The starting design was a 112-residue nanobody seated against a largely helical face of enamine/imine deaminase.

Target sequence: MSRTLSTENAPAAIGPYVQGVDLGSMIITSGQIPVDPKTGDVPEDVAAQARQSLENVKAIVESAGLKVGDIVKTTVFVKDLNDFATVNAAYEAFFTEHKATFPARSCVEVARLPKDVKIEIEAIAVRR

Starting sequence: EVQLVESGGGLVQAGGSLRLSCVASGITVEDRFLAWYRQPPGNERDWVATIYKDTTFYADSVKGRFTVSRDNAKNTLYLQMNSLEPEDTATYYCWDYSTKIWGQGTLVTVSS

All structures and binding outcomes described here were predicted, not measured. Residues are numbered sequentially along each chain, without an antibody scheme.

The binder's Phe33 (CDR1), Tyr52 and Phe57 (CDR2), and Tyr97 (CDR3) covered an alanine-rich surface. Around them, Tyr37 and Tyr97 hydrogen-bonded to target Asp45, Lys53 paired with target Glu92, and Ser98 hydrogen-bonded to target Glu97. The binder's Lys100 engaged target Gln52 and Glu55.

## Mutant 1: position 54

Asp54→Ser: predicted binding held steady against the parent sequence, here the starting design. Neither side chain kept a lasting contact with the target, which probably explains why losing this CDR2 charge mattered little. The change was not kept.

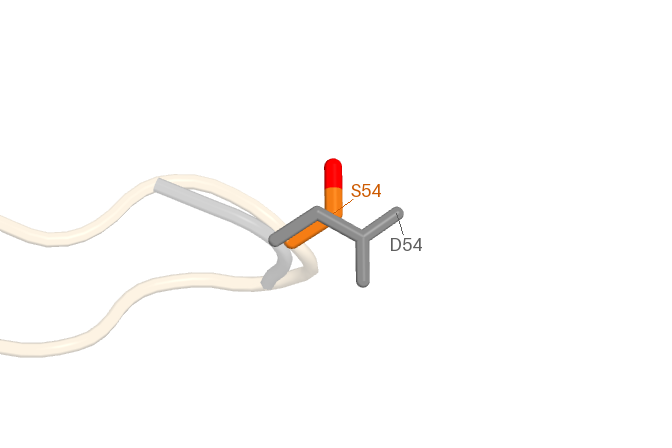
Asp54→Ser, with the old side chain gray and the new one orange; target residues, blue in close-ups, are too distant to appear here. In every panel, a dashed line is a polar contact in that particular model; the text goes by what most predictions agree on, which may be fewer bonds.

## Mutant 2: position 98

The prediction placed Ser98→Lys below the parent sequence. Serine had hydrogen-bonded to target Glu97, whereas lysine only lay against it, forming no salt bridge despite its opposite charge. The binder's Lys100 also lost its salt bridge to target Glu55, suggesting that the longer side chain disturbed CDR3. Ser98 stayed.

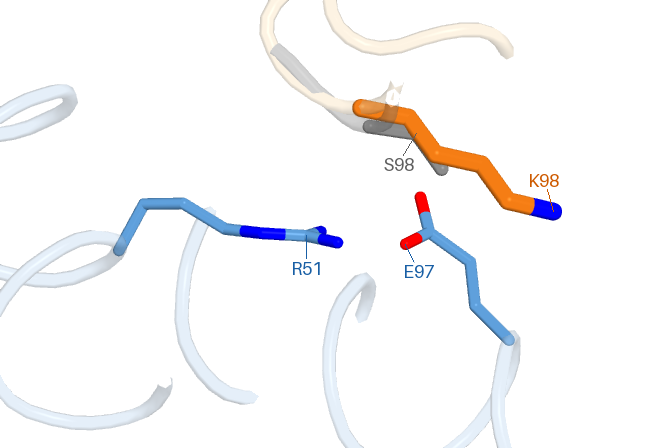
Ser98→Lys beside target Arg51 and Glu97.

## Mutant 3: position 97

Tyr97→His amounted to a large loss for predicted binding. Tyrosine had hydrogen-bonded to target Asp45 while resting on Ala47 and Ala48; with histidine, the binder could not be placed reliably. The shorter, more polar ring probably could not serve both roles, and Tyr97 was retained.

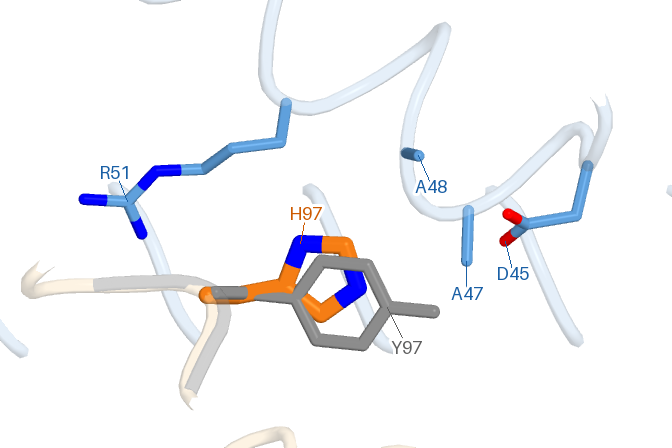
Tyr97→His laid onto the parent's pose, near target Asp45, Ala47 and Ala48.

## Mutant 4: positions 52 and 57

With Tyr52→Met and Phe57→His, the modelled complex seemed far more loosely bound. Tyr52 had covered target Ala89, Glu92 and Ala93, and Phe57 had continued along that helix over Ala85, Thr86 and Ala89. The mutant had no dependable orientation. Poorer coverage of the helix was a plausible cause, but neither change could be blamed alone, and both were dropped.

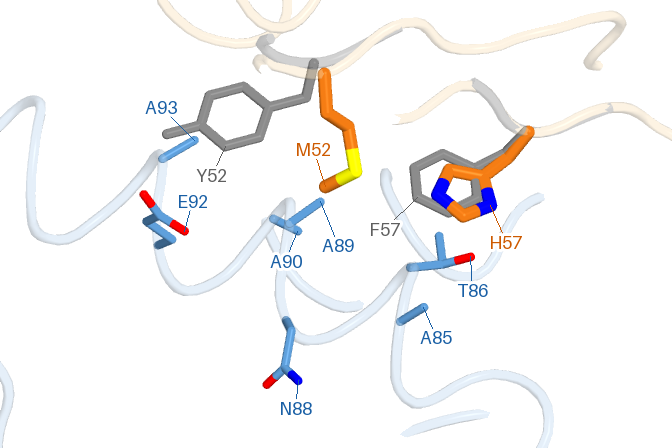
Tyr52→Met and Phe57→His laid onto the parent's pose, along target residues from Ala85 to Ala93.

## Mutant 5: position 55

Thr55→Ser rendered the nanobody a more potent binder in the prediction. Neither residue touched the target consistently, so the contacts did not explain the gain. Removing threonine's methyl group may have eased the conformation of CDR2. This mutant became the parent sequence.

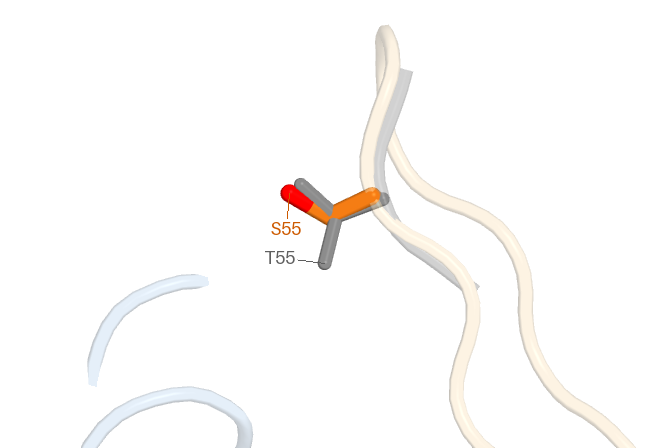
Thr55→Ser, with no target residue close enough to draw.

## Mutant 6: position 57

For the Phe57→Tyr mutant, computed binding was far weaker than that of the parent sequence. Phenylalanine had lain against target Ala85, Thr86 and Ala89, and one added hydroxyl left the binder's placement uncertain. A polar group at the ring's tip may have lacked room or a partner. Phe57 stayed.

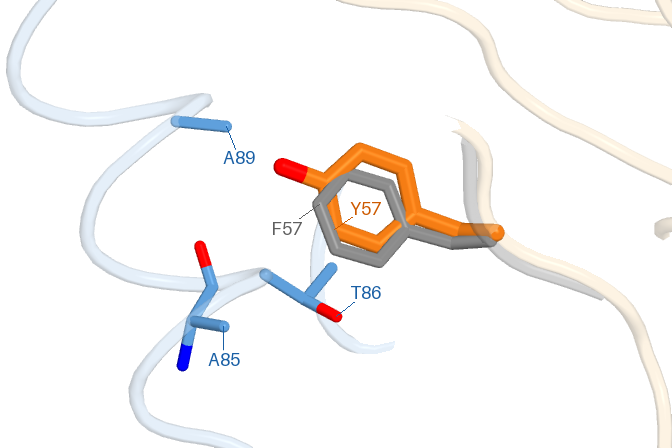
Phe57→Tyr laid onto the parent's pose, near target Ala85, Thr86 and Ala89.

## Mutant 7: positions 97 and 98

Tyr97→Gly with Ser98→Asp: predicted binding deteriorated sharply from that of the parent sequence. No well-defined complex emerged. Glycine had no side chain to offer target Asp45, Ala47 or Ala48, while aspartate would have brought a like charge toward target Glu97. Either defect might have sufficed, and the pair was discarded.

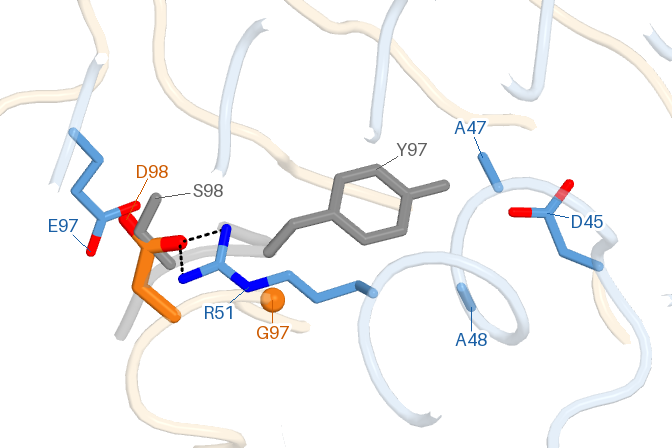
Tyr97→Gly and Ser98→Asp with target Asp45, Ala47, Ala48 and Glu97.

## Mutant 8: positions 54 and 99

The calculation placed Asp54→Lys with Thr99→Ser about level with the parent sequence. Neither position held a steady target contact before or after. Together with the earlier serine, this suggested that charge at position 54 counted for little. Neither change was carried forward.

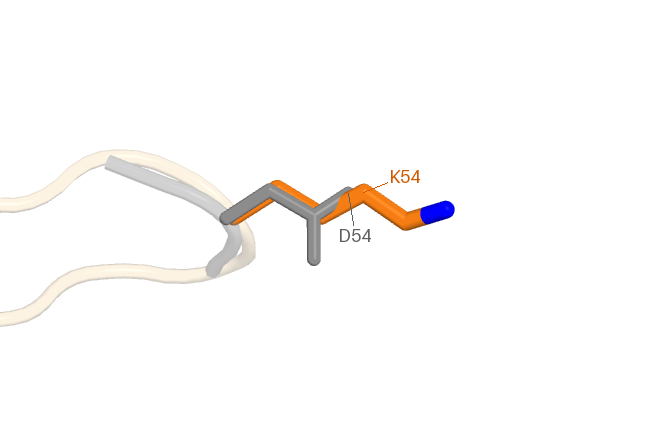
Asp54→Lys, with no target residue within drawing range.

## Mutant 9: position 98

Ser98→Tyr was a heavy loss for modelled binding. Serine's hydrogen bond to target Glu97 gave way to a complex with no trustworthy geometry. Tyrosine also carries a hydroxyl, but at the end of a bulky ring, and as with lysine the site probably could not accommodate the extra length. Serine was retained.

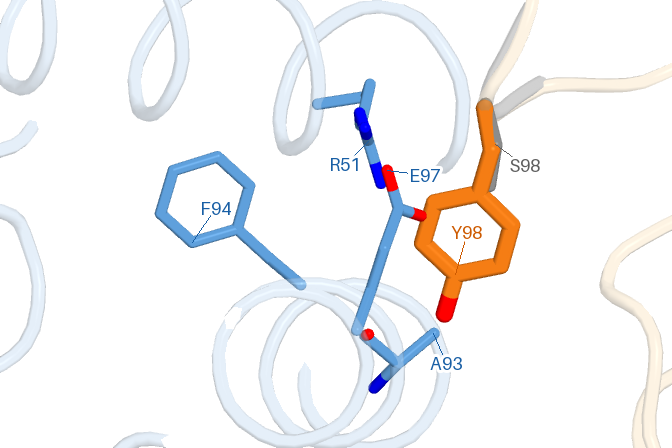
Ser98→Tyr laid onto the parent's pose, near target Arg51, Ala93, Phe94 and Glu97.

## Mutant 10: position 57

With Phe57→Arg, the predicted complex seemed much more loosely bound. The binder no longer settled convincingly on the target. A long, flexible cation was presumably a poor match for the small, uncharged target residues Ala85, Thr86 and Ala89 that the ring had covered. The change was rejected.

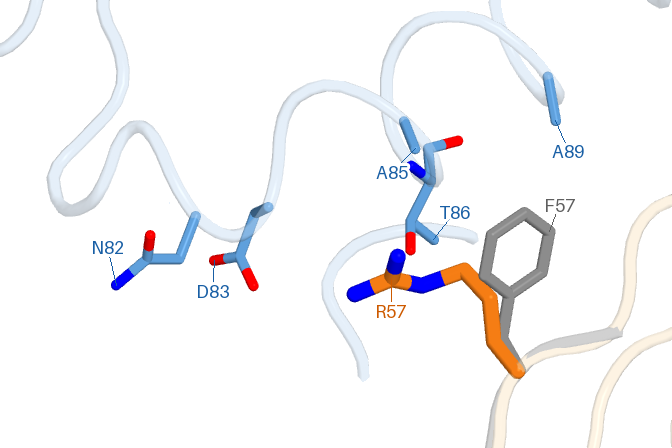
Phe57→Arg laid onto the parent's pose, near target Asp83, Ala85, Thr86 and Ala89.

## Mutant 11: positions 57 and 100

Phe57→Trp with Lys100→His left the binder's predicted potency about unchanged. The pose, however, was different. Position 57 moved from target Ala85, Thr86 and Ala89 to Ala48 and Arg51, and position 100 exchanged a hydrogen bond with target Gln52 for one with Glu92. The tie therefore said little about how either residue suited the original arrangement, and the parent sequence stood.

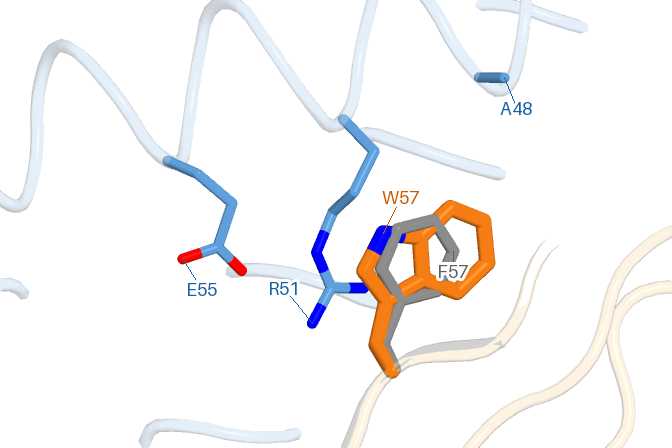
Phe57→Trp near target Ala48, Arg51 and Glu55, with the old binder laid onto the new pose.

## Mutant 12: positions 97 and 98

For the mutant carrying Tyr97→Arg and Ser98→Trp, expected binding was far weaker than the parent's. Its position on the target was unresolved. Arginine could in principle pair with target Asp45, but it lacks tyrosine's ring for covering Ala47 and Ala48, and tryptophan may have crowded target Glu97. The two effects could not be separated, and neither change was kept.

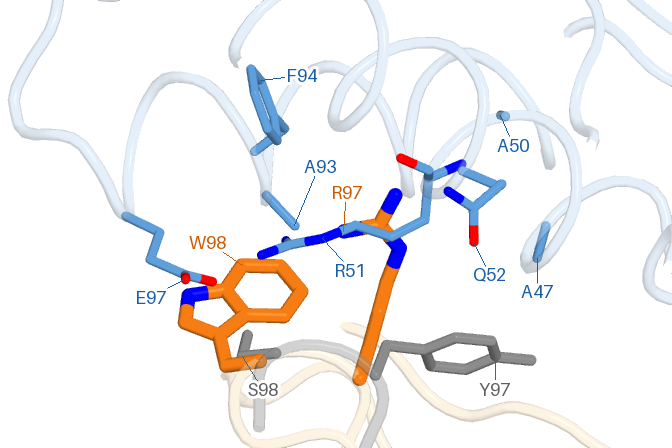
Tyr97→Arg and Ser98→Trp laid onto the parent's pose, near target Ala47, Arg51, Phe94 and Glu97.

## Mutant 13: positions 33 and 56

Phe33→Leu with Thr56→Ile: predicted binding improved greatly over the parent sequence. Phenylalanine had touched target Ala47, Ala90 and Ala93, whereas leucine met only Ala90, and position 56 had no lasting contact in either form. Elsewhere, the binder's Tyr97 now also pressed against target Asp45, and its Lys100 gained a salt bridge to target Asp36.

The smaller leucine may have let CDR3 seat more closely, or isoleucine may have steadied CDR2; neither change was tested alone. Both joined Ser55 in the new parent sequence.

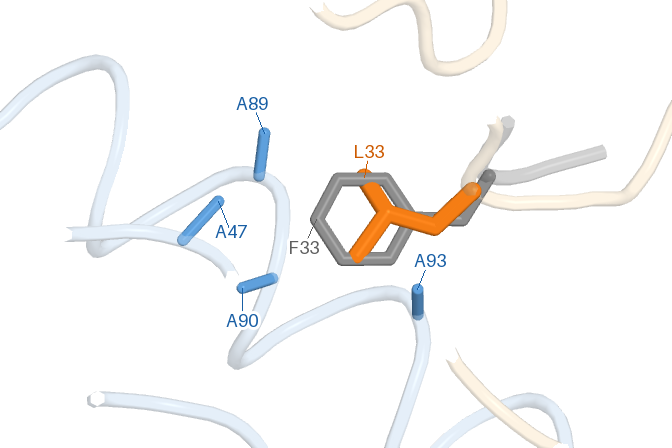
Phe33→Leu beside target Ala47, Ala89, Ala90 and Ala93.

## Mutant 14: position 97

The prediction placed Tyr97→Ser far below the parent sequence. No reliable binding mode remained. Serine preserved a hydroxyl, but was probably too short to reach target Asp45 or cover Ala47 and Ala48 as tyrosine had. Tyr97 stayed.

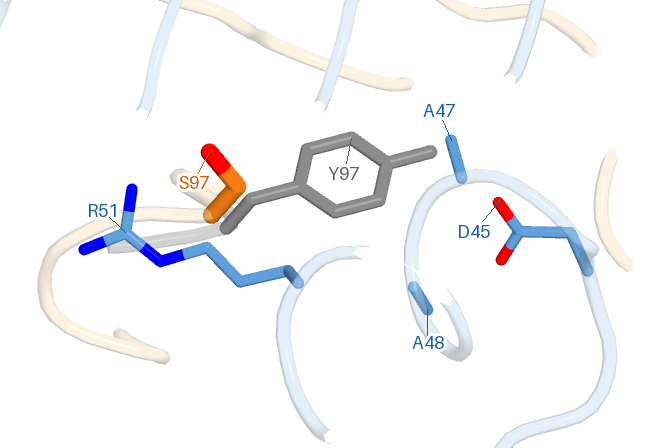
Tyr97→Ser laid onto the parent's pose, near target Asp45, Ala47 and Ala48.

## Mutant 15: positions 33 and 98

Leu33→Phe with Ser98→Leu proved a large loss for computed binding. Leu33 had touched target Ala90 and Ser98 had hydrogen-bonded to target Glu97, but the mutant could not be positioned with confidence. Because earlier parents had accommodated Phe33, the bulkier, nonpolar residue at 98 was the likelier cause, although the reversion may have contributed. Both were dropped.

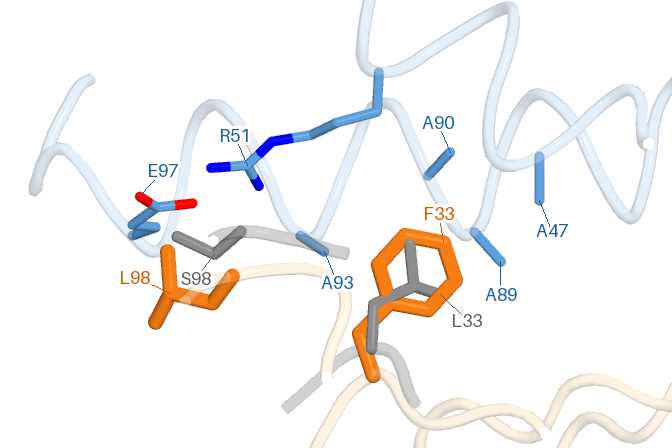
Leu33→Phe and Ser98→Leu with target Ala47, Ala90, Ala93 and Glu97.

## Mutant 16: position 57

Phe57→Asp rendered the binder neither clearly more nor less potent in the prediction. Aspartate gave up the ring's contacts with target Ala85 and Ala89, but stayed against Thr86 and hydrogen-bonded to it. That bond may have offset the lost nonpolar contact, so a ring was apparently dispensable in this parent. The change was not adopted.

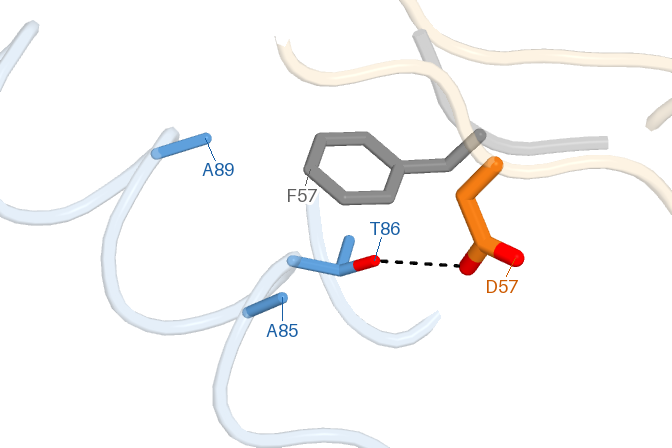
Phe57→Asp beside target Ala85, Thr86 and Ala89.

## The final design

The best design was mutant 13, carrying Phe33→Leu, Thr55→Ser and Thr56→Ile. It was predicted to bind far better than the starting design, through a confidently modelled interface.

Final sequence: EVQLVESGGGLVQAGGSLRLSCVASGITVEDRLLAWYRQPPGNERDWVATIYKDSIFYADSVKGRFTVSRDNAKNTLYLQMNSLEPEDTATYYCWDYSTKIWGQGTLVTVSS

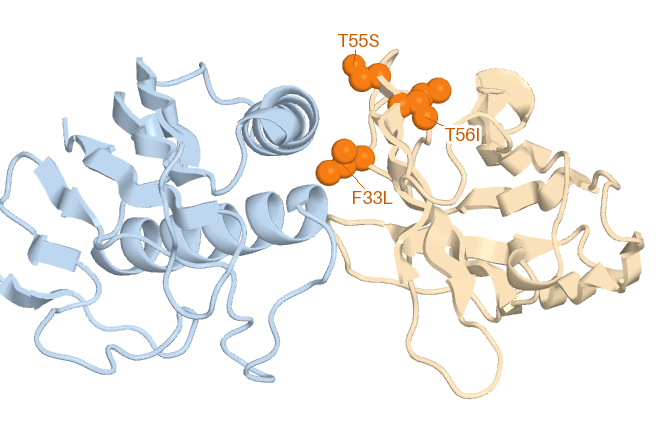
The final complex, with the target pale blue, the binder pale orange and the side chains that differ from the start as orange spheres.

The predictions favored a binder with tyrosine at 97, spanning target Asp45, Ala47 and Ala48, and a small, neutral hydrogen-bond donor, serine, at 98 facing target Glu97. Every mutant that replaced either fared worse. The favored interface also kept Tyr37 and Trp47 at the target's Glu44–Asp45 loop, Tyr52 over the helix, and Lys53 and Lys100 opposite target carboxylates, although none of these was varied alone.

At binder position 57, the predictions accepted phenylalanine or a short aspartate bonded to target Thr86. They favored leucine at 33 together with isoleucine at 56, and serine at 55, even though the last two made no steady target contact. They argued against tyrosine or arginine at 57, bulk at 98, and giving up the tyrosine at 97.